Editing a nanobody against a Bacteroidota Hsp90 ATPase activator homologue

The starting design is a 116-residue nanobody that sets all three CDR loops against an acidic, partly aromatic face of its target, an Activator of Hsp90 ATPase homologue 1/2-like C-terminal domain-containing protein from Bacteroidota. Every structure and outcome here is computed, and none comes from an assay.

Target sequence: MIVTGDHLFTNTMKDFTKYYIIPAQPAEIYIALTNPATIQLWTGQKADMSTVPGSEFSLWNDSIAGRNIEFEDGKKIVQEWYFGDQEEESIVTIKLHPHKSGTSVELRHTNIPDSEFEDIVEGWDEVYFGSLLEFYDEE

Starting nanobody: QLQLVESGGGLVQAGGSMRLSCAASGTISRYYMGWHRQAPGKQRELVAKILGSGIYYDDSVKGRFTISRDNTKNTVYLQMNSLKVEDTAVYYCAAYTVSWESEPYWGQGTQVTVSS

Predicted starting complex, target first:
């Protein structure tokens, strides 16, 4: 197979950082992100998740998959997200900061393949945190 | 582009066993791998998935089917035991990366026919 165009010369990956305000306490959000039954409630989709470092996880009926790296109860989640065979691990770090309106969720996602970047950023805004915000706004 | 080729399907009597293989054209270690099946007149349905040590099986195949992978051979297997007529379908290998909108990479499929 002959690959044409410039993809052979550019192996770029991008980082994304954003803060989301969610009207729930950090401990509630931590459970919502780490307990598989709770994940299924706010996503409406199958999830496999635990808080064991090194364990693999899947979200949104396996649309998102990777491995868990680190957890700080009520404060921090670190994961690798799997984008196939690439040179650098793609790392998601979620930190939960108390906020007067609930929680300021700090998202940092490094090494997103350039080809997936717009789709991933849109998914963070509209699918992941959009669903989580919707879940808590009805209360 | 990752290419997937299934093999090992065929005709088998109910109660019998069959092993499917899915050969990948490249490294599969950071792919979520799975088997799906599509019976005549039905939608394609998930049978089993494997991601590291995490394994999922559809309730209809638990205890009878075993998914496994050999990353050194870039191959995924589906061992099917105690086959039933309702297991008759085209079986497809699938490989996933993180995507909100993309379909997985699919193989061409292999027919499994279970006769009573």
């Amino acid at each position: 197979m002959i690959v044409t165009g410039d993809h052979l010369f550019t192996n770029t990956m991008k980082d994304f950082t954003k803060y989301y305000i969610i009207p729930a306490q950090p401990a509630e959000i931590y459970i919502a992100l780490t307990n598989p039954a709770t994940i299924q409630l706010w996503t409406g989709q199958k999830a496999d998740m635990s808080t064991v470092p090194g364990s693999e996880f899947s979200l949104w009926n396996d649309s998102i998959a990777g491995r868990n790296i680190e957890f700080e109860d009520g404060k921090k989640i670190v994961q690798e997200w799997y984008f196939g065979d690439q040179e650098e691990e793609s790392i998601v770090t979620i930190k939960l900061h108390p906020h007067k309106s609930g929680t300021s969720v700090e998202l940092r996602h490094t090494n997103i393949p350039d080809s997936e970047f717009e789709d991933i950023v849109e998914g963070w805004d509209e699918v992941y945190f959009g669903s989580l915000l919707e879940f808590y706004d009805e209360e | 582009q990752l290419q997937l080729v299934e093999s090992g399907g065929g005709l088998v009597q109910a109660g019998g066993s069959m092993r499917l293989s899915c050969a990948a054209s490249g490294t599969i270690s950071r792919y979520y791998m799975g088997w799906h099946r599509q019976a005549p007149g039905k939608q394609r349905e998930l049978v089993a998935k494997i991601l590291g040590s995490g394994i999922y099986y559809d309730d209809s195949v638990k205890g009878r089917f075993t998914i496994s992978r050999d990353n050194t051979k870039n191959t995924v297997y589906l061992q099917m035991n105690s086959l039933k007529v309702e297991d008759t379908a085209v079986y497809y290998c699938a490989a996933y990366t993180v995507s909100w909108e993309s379909e997985p990479y699919w193989g061409q499929g292999t027919q499994v026919t279970v006769s009573s």

Numbering runs sequentially along each chain, with no antibody scheme. In CDR1, Arg30 forms salt bridges with target Glu80 and Glu89, and Tyr31 rests on target Gly84. In CDR2, Lys49 pairs with target Asp62. In CDR3, Val98 and Trp100 lie against largely hydrophobic surface, while Glu101 sits near target Asp119.

The first candidate carries G54K and E101Y, and is predicted to bind more tightly. Gly54 had no steady contact, whereas lysine lies against target Asp48 and Glu56 and forms a salt bridge with Asp48. Tyr101 replaces a like-charge approach to target Asp119 with packing. Both edits make sense on an acidic surface, so neither gets sole credit. Both carry forward, although binder Tyr32 loses its hydrogen bond to target Asp62.

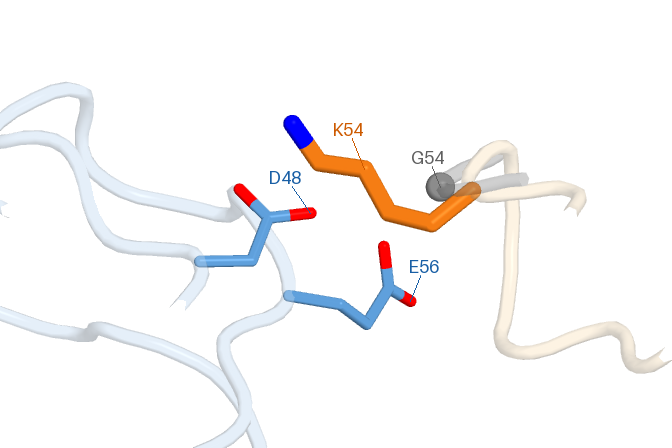
G54K beside target Asp48 and Glu56, with the old side chain gray, the new one orange and target residues blue. The close-ups each come from a single predicted structure, whose polar contacts are dashed; the description keeps to bonds found in a majority of the models.

Introduced into the best design so far, R30S and Y101W produce a large loss in predicted binding. No reliable pose emerges, so the new contacts are unknown. Serine cannot replace the salt bridges of Arg30, which is a plausible cause, but the bulkier residue at 101 may contribute.

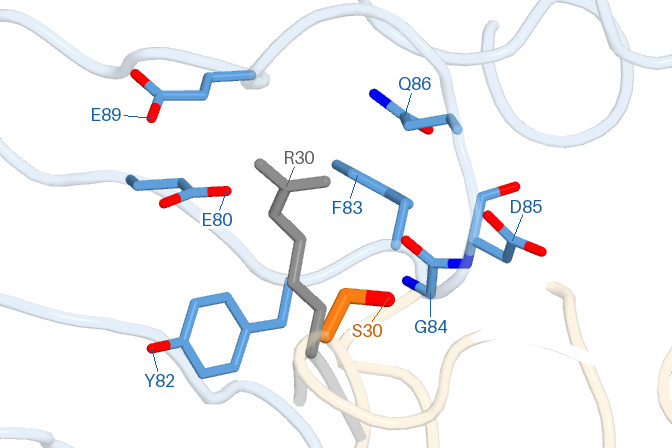
R30S laid onto the earlier pose, near target Glu80, Tyr82, Gly84 and Glu89.

For Y31P, the computed effect on binding is strongly unfavorable. The nanobody can no longer be placed with confidence. Proline removes the ring that rested on target Gly84 and also restricts the backbone, so it may distort CDR1 right beside Arg30.

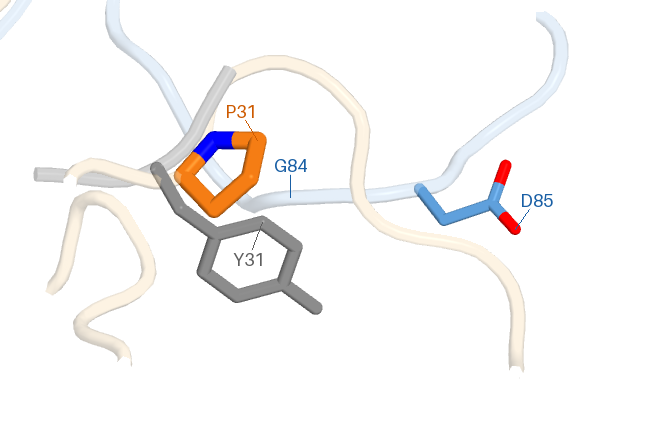
Y31P laid onto the earlier pose, near target Gly84 and Asp85.

The candidate with Y31L and V98M is expected to associate far less readily than the best design so far. Val98 had fitted against target Ile64, Ala65, Trp81, Tyr82 and Phe83, with a backbone hydrogen bond to Tyr82. A longer methionine may suit that spot poorly, but the pose is uncertain and Tyr31 changes too, so the blame cannot be divided.

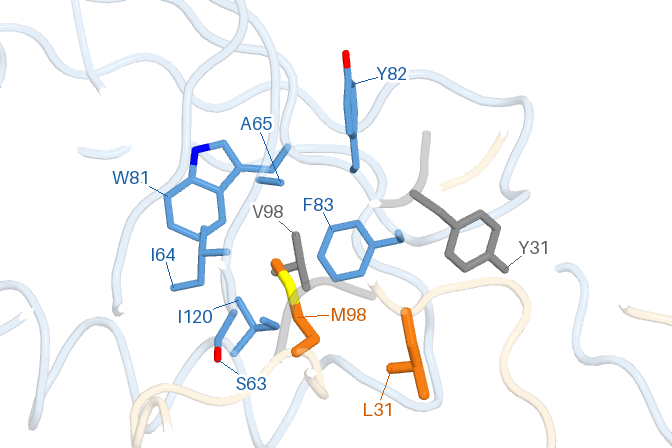
V98M, from the candidate also carrying Y31L, with target Ile64, Ala65, Trp81, Tyr82 and Phe83.

With Y31R and Y101R, the nanobody is predicted to bind more loosely. Arg101 gains a salt bridge to target Asp119, but Arg31 only grazes target Phe83 and Gly84. Binder Arg30 also loses its packing against Glu80 and its backbone hydrogen bond to Gly84, and binder Val98 leaves Ile64. Added positive charge apparently does not make up for the disturbed fit.

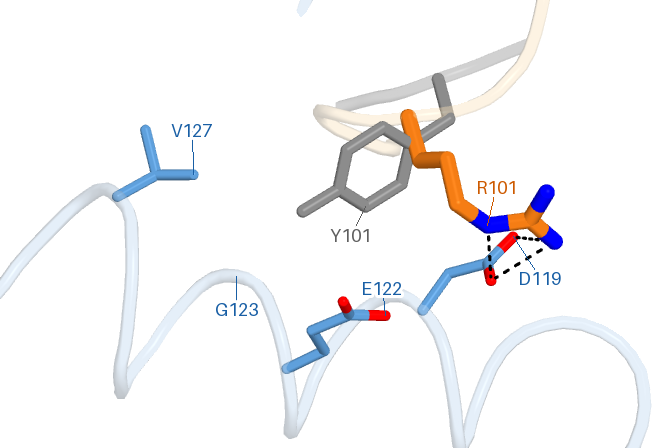
Y101R near target Asp119, Glu122, Gly123 and Val127.

Making S99G in the best design so far produces a gain in modelled binding. The backbone hydrogen bond to target Ser63 survives, since it needs no side chain. Next door, Trp100 now reaches target Trp124 and Tyr101 reaches target Glu122. Glycine probably lets CDR3 settle more closely, and the edit is kept.

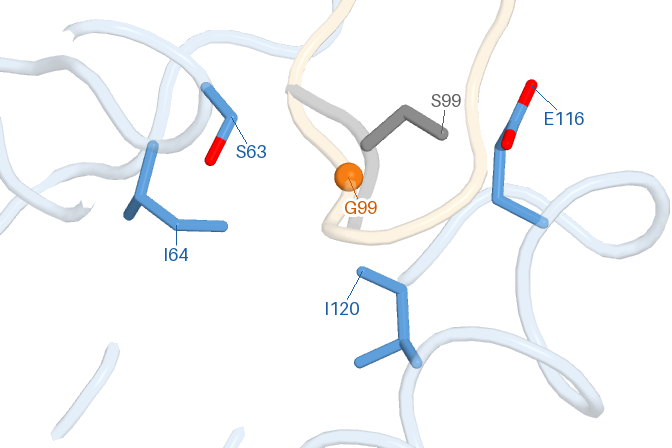
S99G with target Ser63, Ile64, Glu116 and Ile120.

R30T has a strongly unfavorable predicted effect. There is no dependable pose to inspect, but threonine is short and neutral, so it is unlikely to reproduce arginine's reach across target Tyr82 or its pairing with Glu80 and Glu89. As a lone edit, it shows that position 30 matters in its own right.

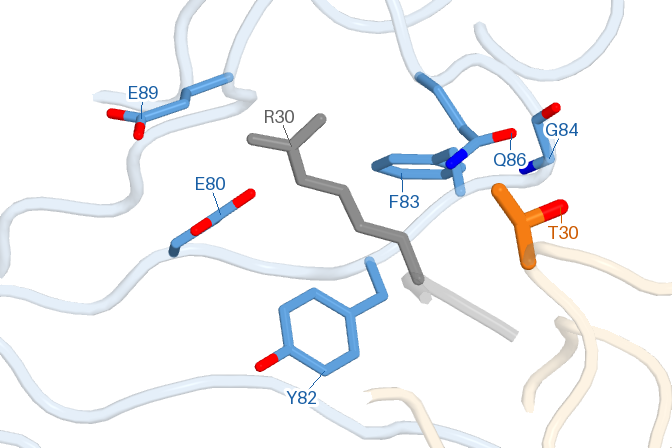
R30T with target Glu80, Tyr82, Gly84 and Glu89.

The R30K and W100F candidate is expected to associate less readily. Lys30 keeps the salt bridge to target Glu80 but loses the one to Glu89, along with the backbone hydrogen bond to Gly84. Phe100 retains most of tryptophan's contacts but misses target Trp124. New contacts from binder Leu51 and Gly52 to target Glu56 do not appear to compensate.

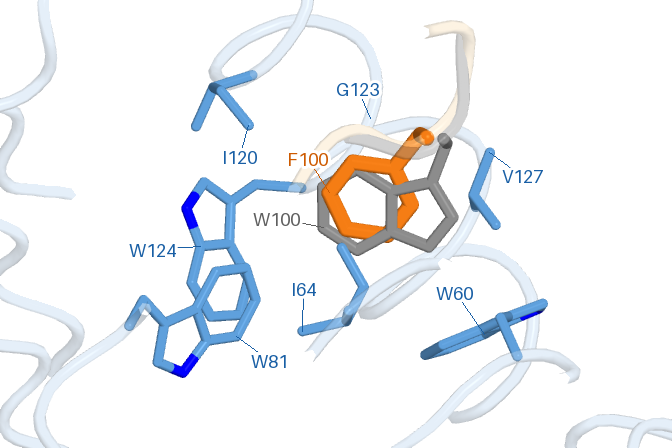
W100F among target Trp60, Ile64, Trp81, Ile120 and Trp124.

With W100F alone, predicted binding is far looser than in the best design so far. The smaller ring again loses target Trp124 while keeping the rest of the pocket, which suggests that the full indole is needed to fill it. The drop is larger than when R30K came along, though the contacts do not clearly explain its size.

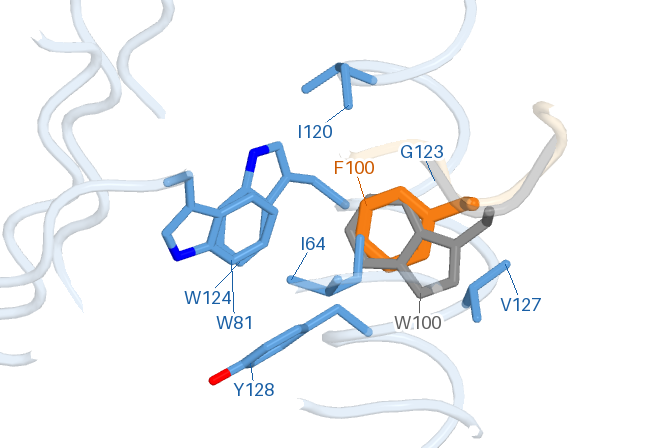
W100F with target Ile64, Trp81, Trp124, Val127 and Tyr128.

Introduced together, L51Y and W100M produce a loss in computed binding. Tyr51 adds contact with target Ala65, while Met100 keeps target Trp124 but loses Ile120. The pose shifts, and binder Arg30 leaves target Glu80 and Tyr82 to pair with Glu116. Touching Trp124 is evidently not enough, though either edit could be driving the shift.

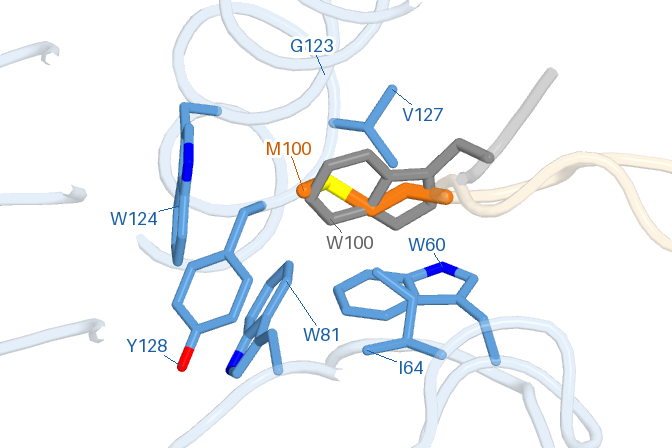
W100M among target Trp60, Ile64, Trp81, Trp124 and Tyr128.

The predicted effect of R30H with W100V is strongly unfavorable. No trustworthy pose results. Histidine is shorter than arginine and mostly neutral, and valine is much smaller than tryptophan, so the pair probably weakens both the CDR1 salt bridges and the CDR3 packing.

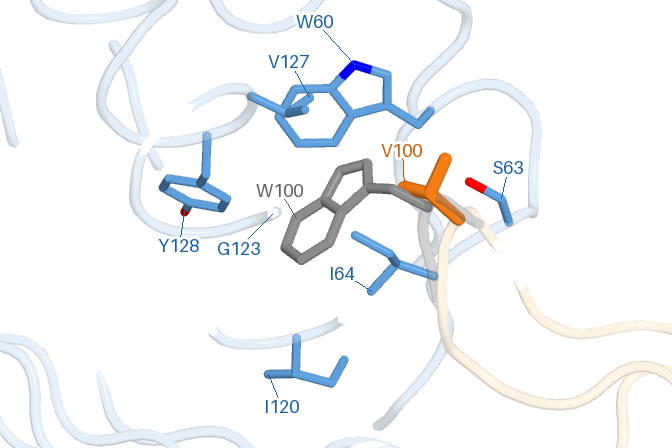
W100V with target Trp60, Ile64, Ile120, Val127 and Tyr128.

The Y31T candidate is expected to associate less readily. In the best design so far, Tyr31 rests on target Gly84 and hydrogen bonds to the backbone of Asp85, whereas threonine hardly reaches either. Binder Arg30 also loses its packing against Gly84, and binder Val98 its backbone bond to Tyr82, suggesting that the tyrosine helps seat both loops.

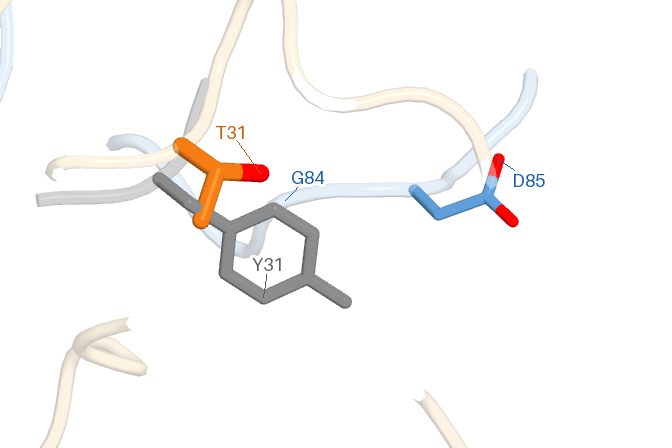
Y31T beside target Gly84 and Asp85.

As for W100T, the nanobody is predicted to bind far more loosely. Its placement becomes uncertain. A small polar side chain would presumably leave the hydrophobic pocket largely empty, in keeping with the other smaller residues tried here.

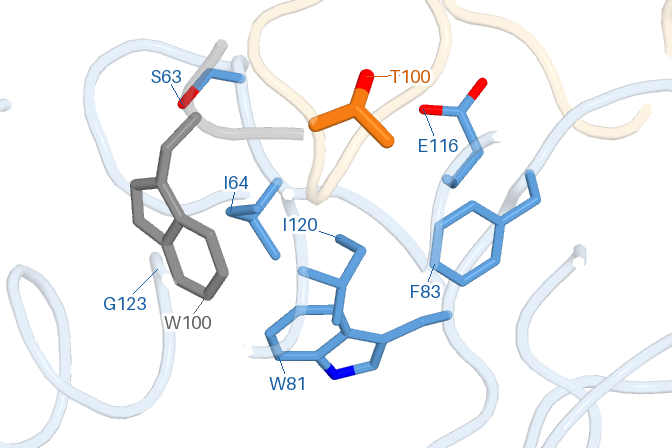
W100T laid onto the earlier pose, near target Ile64, Trp81, Phe83 and Ile120.

Introduced into the best design so far, R30K and K54M produce a gain in predicted binding. Met54 gives up the salt bridge to target Asp48 but lies along Asp48, Glu56, Phe57 and Ser58. Lys30 still meets target Glu80, Tyr82 and Gly84 and keeps the Glu80 salt bridge, though the Glu89 bridge and Gly84 backbone bond go. Elsewhere, binder Lys49 and Leu51 gain packing against Asp62 and Glu56 respectively, while binder Val98 loses Trp81 and its backbone bond to Tyr82. Broader CDR2 packing may outweigh those losses, but neither edit is tested alone. Both are kept.

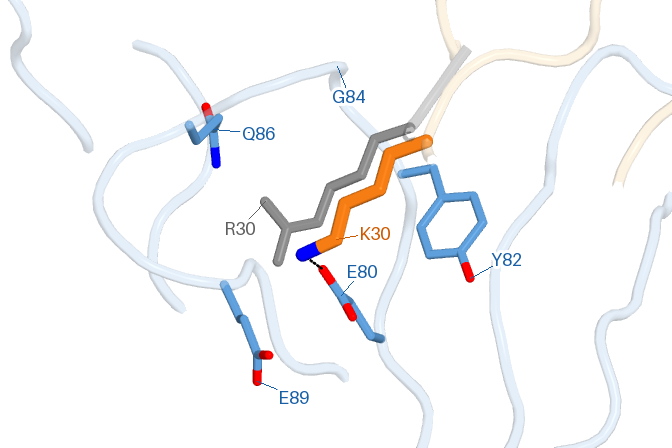
R30K with target Glu80, Tyr82, Gly84, Gln86 and Glu89.

For Y31T with G52H, the computed effect on binding is unfavorable. Gly52 had bonded to target Glu56 through its backbone. His52 also hydrogen bonds to Glu56 and adds packing against it and Tyr82, while Thr31 only brushes target Gly84. Since Y31T was already a setback alone, it is the likelier cause, and the value of G52H remains open.

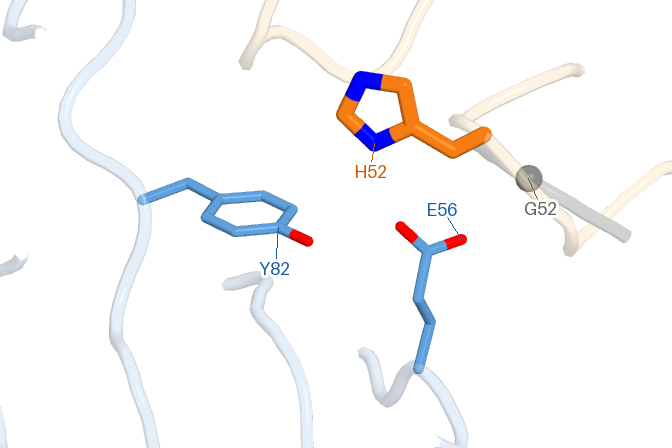
G52H beside target Glu56 and Tyr82.

The best design overall carries R30K, G54M, S99G and E101Y relative to the start. It is predicted to bind far better than the starting nanobody, and its interface is modelled with confidence.

Final nanobody: QLQLVESGGGLVQAGGSMRLSCAASGTISKYYMGWHRQAPGKQRELVAKILGSMIYYDDSVKGRFTISRDNTKNTVYLQMNSLKVEDTAVYYCAAYTVGWYSEPYWGQGTQVTVSS

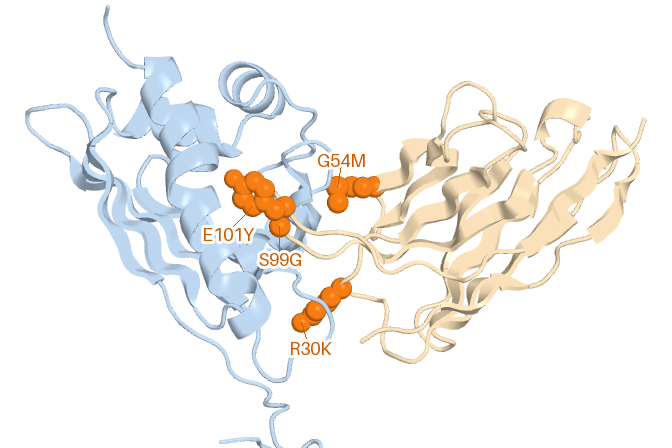
The final complex, with the target pale blue, the binder pale orange and the side chains that differ from the start as orange spheres.

For this target, the predictions favor a binder with tryptophan at 100, filling the pocket lined by target Trp60, Ile64, Trp81, Ile120, Gly123, Trp124, Val127 and Tyr128. Around it they favor glycine at 99 and, on the evidence of paired edits, valine at 98 and tyrosine rather than glutamate at 101. CDR1 does best with a long cation at 30, lysine or arginine, to reach target Glu80, and with tyrosine at 31 over target Gly84. In CDR2, the favored design has methionine at 54 spread along target Glu56 to Ser58, and keeps the unedited Lys49 paired with target Asp62.

The predictions argue against shrinking position 100, putting short or neutral residues at 30, and replacing Tyr31. Acidic as this surface is, an extra salt bridge does not guarantee better predicted binding, so judge each added charge by the packing it preserves.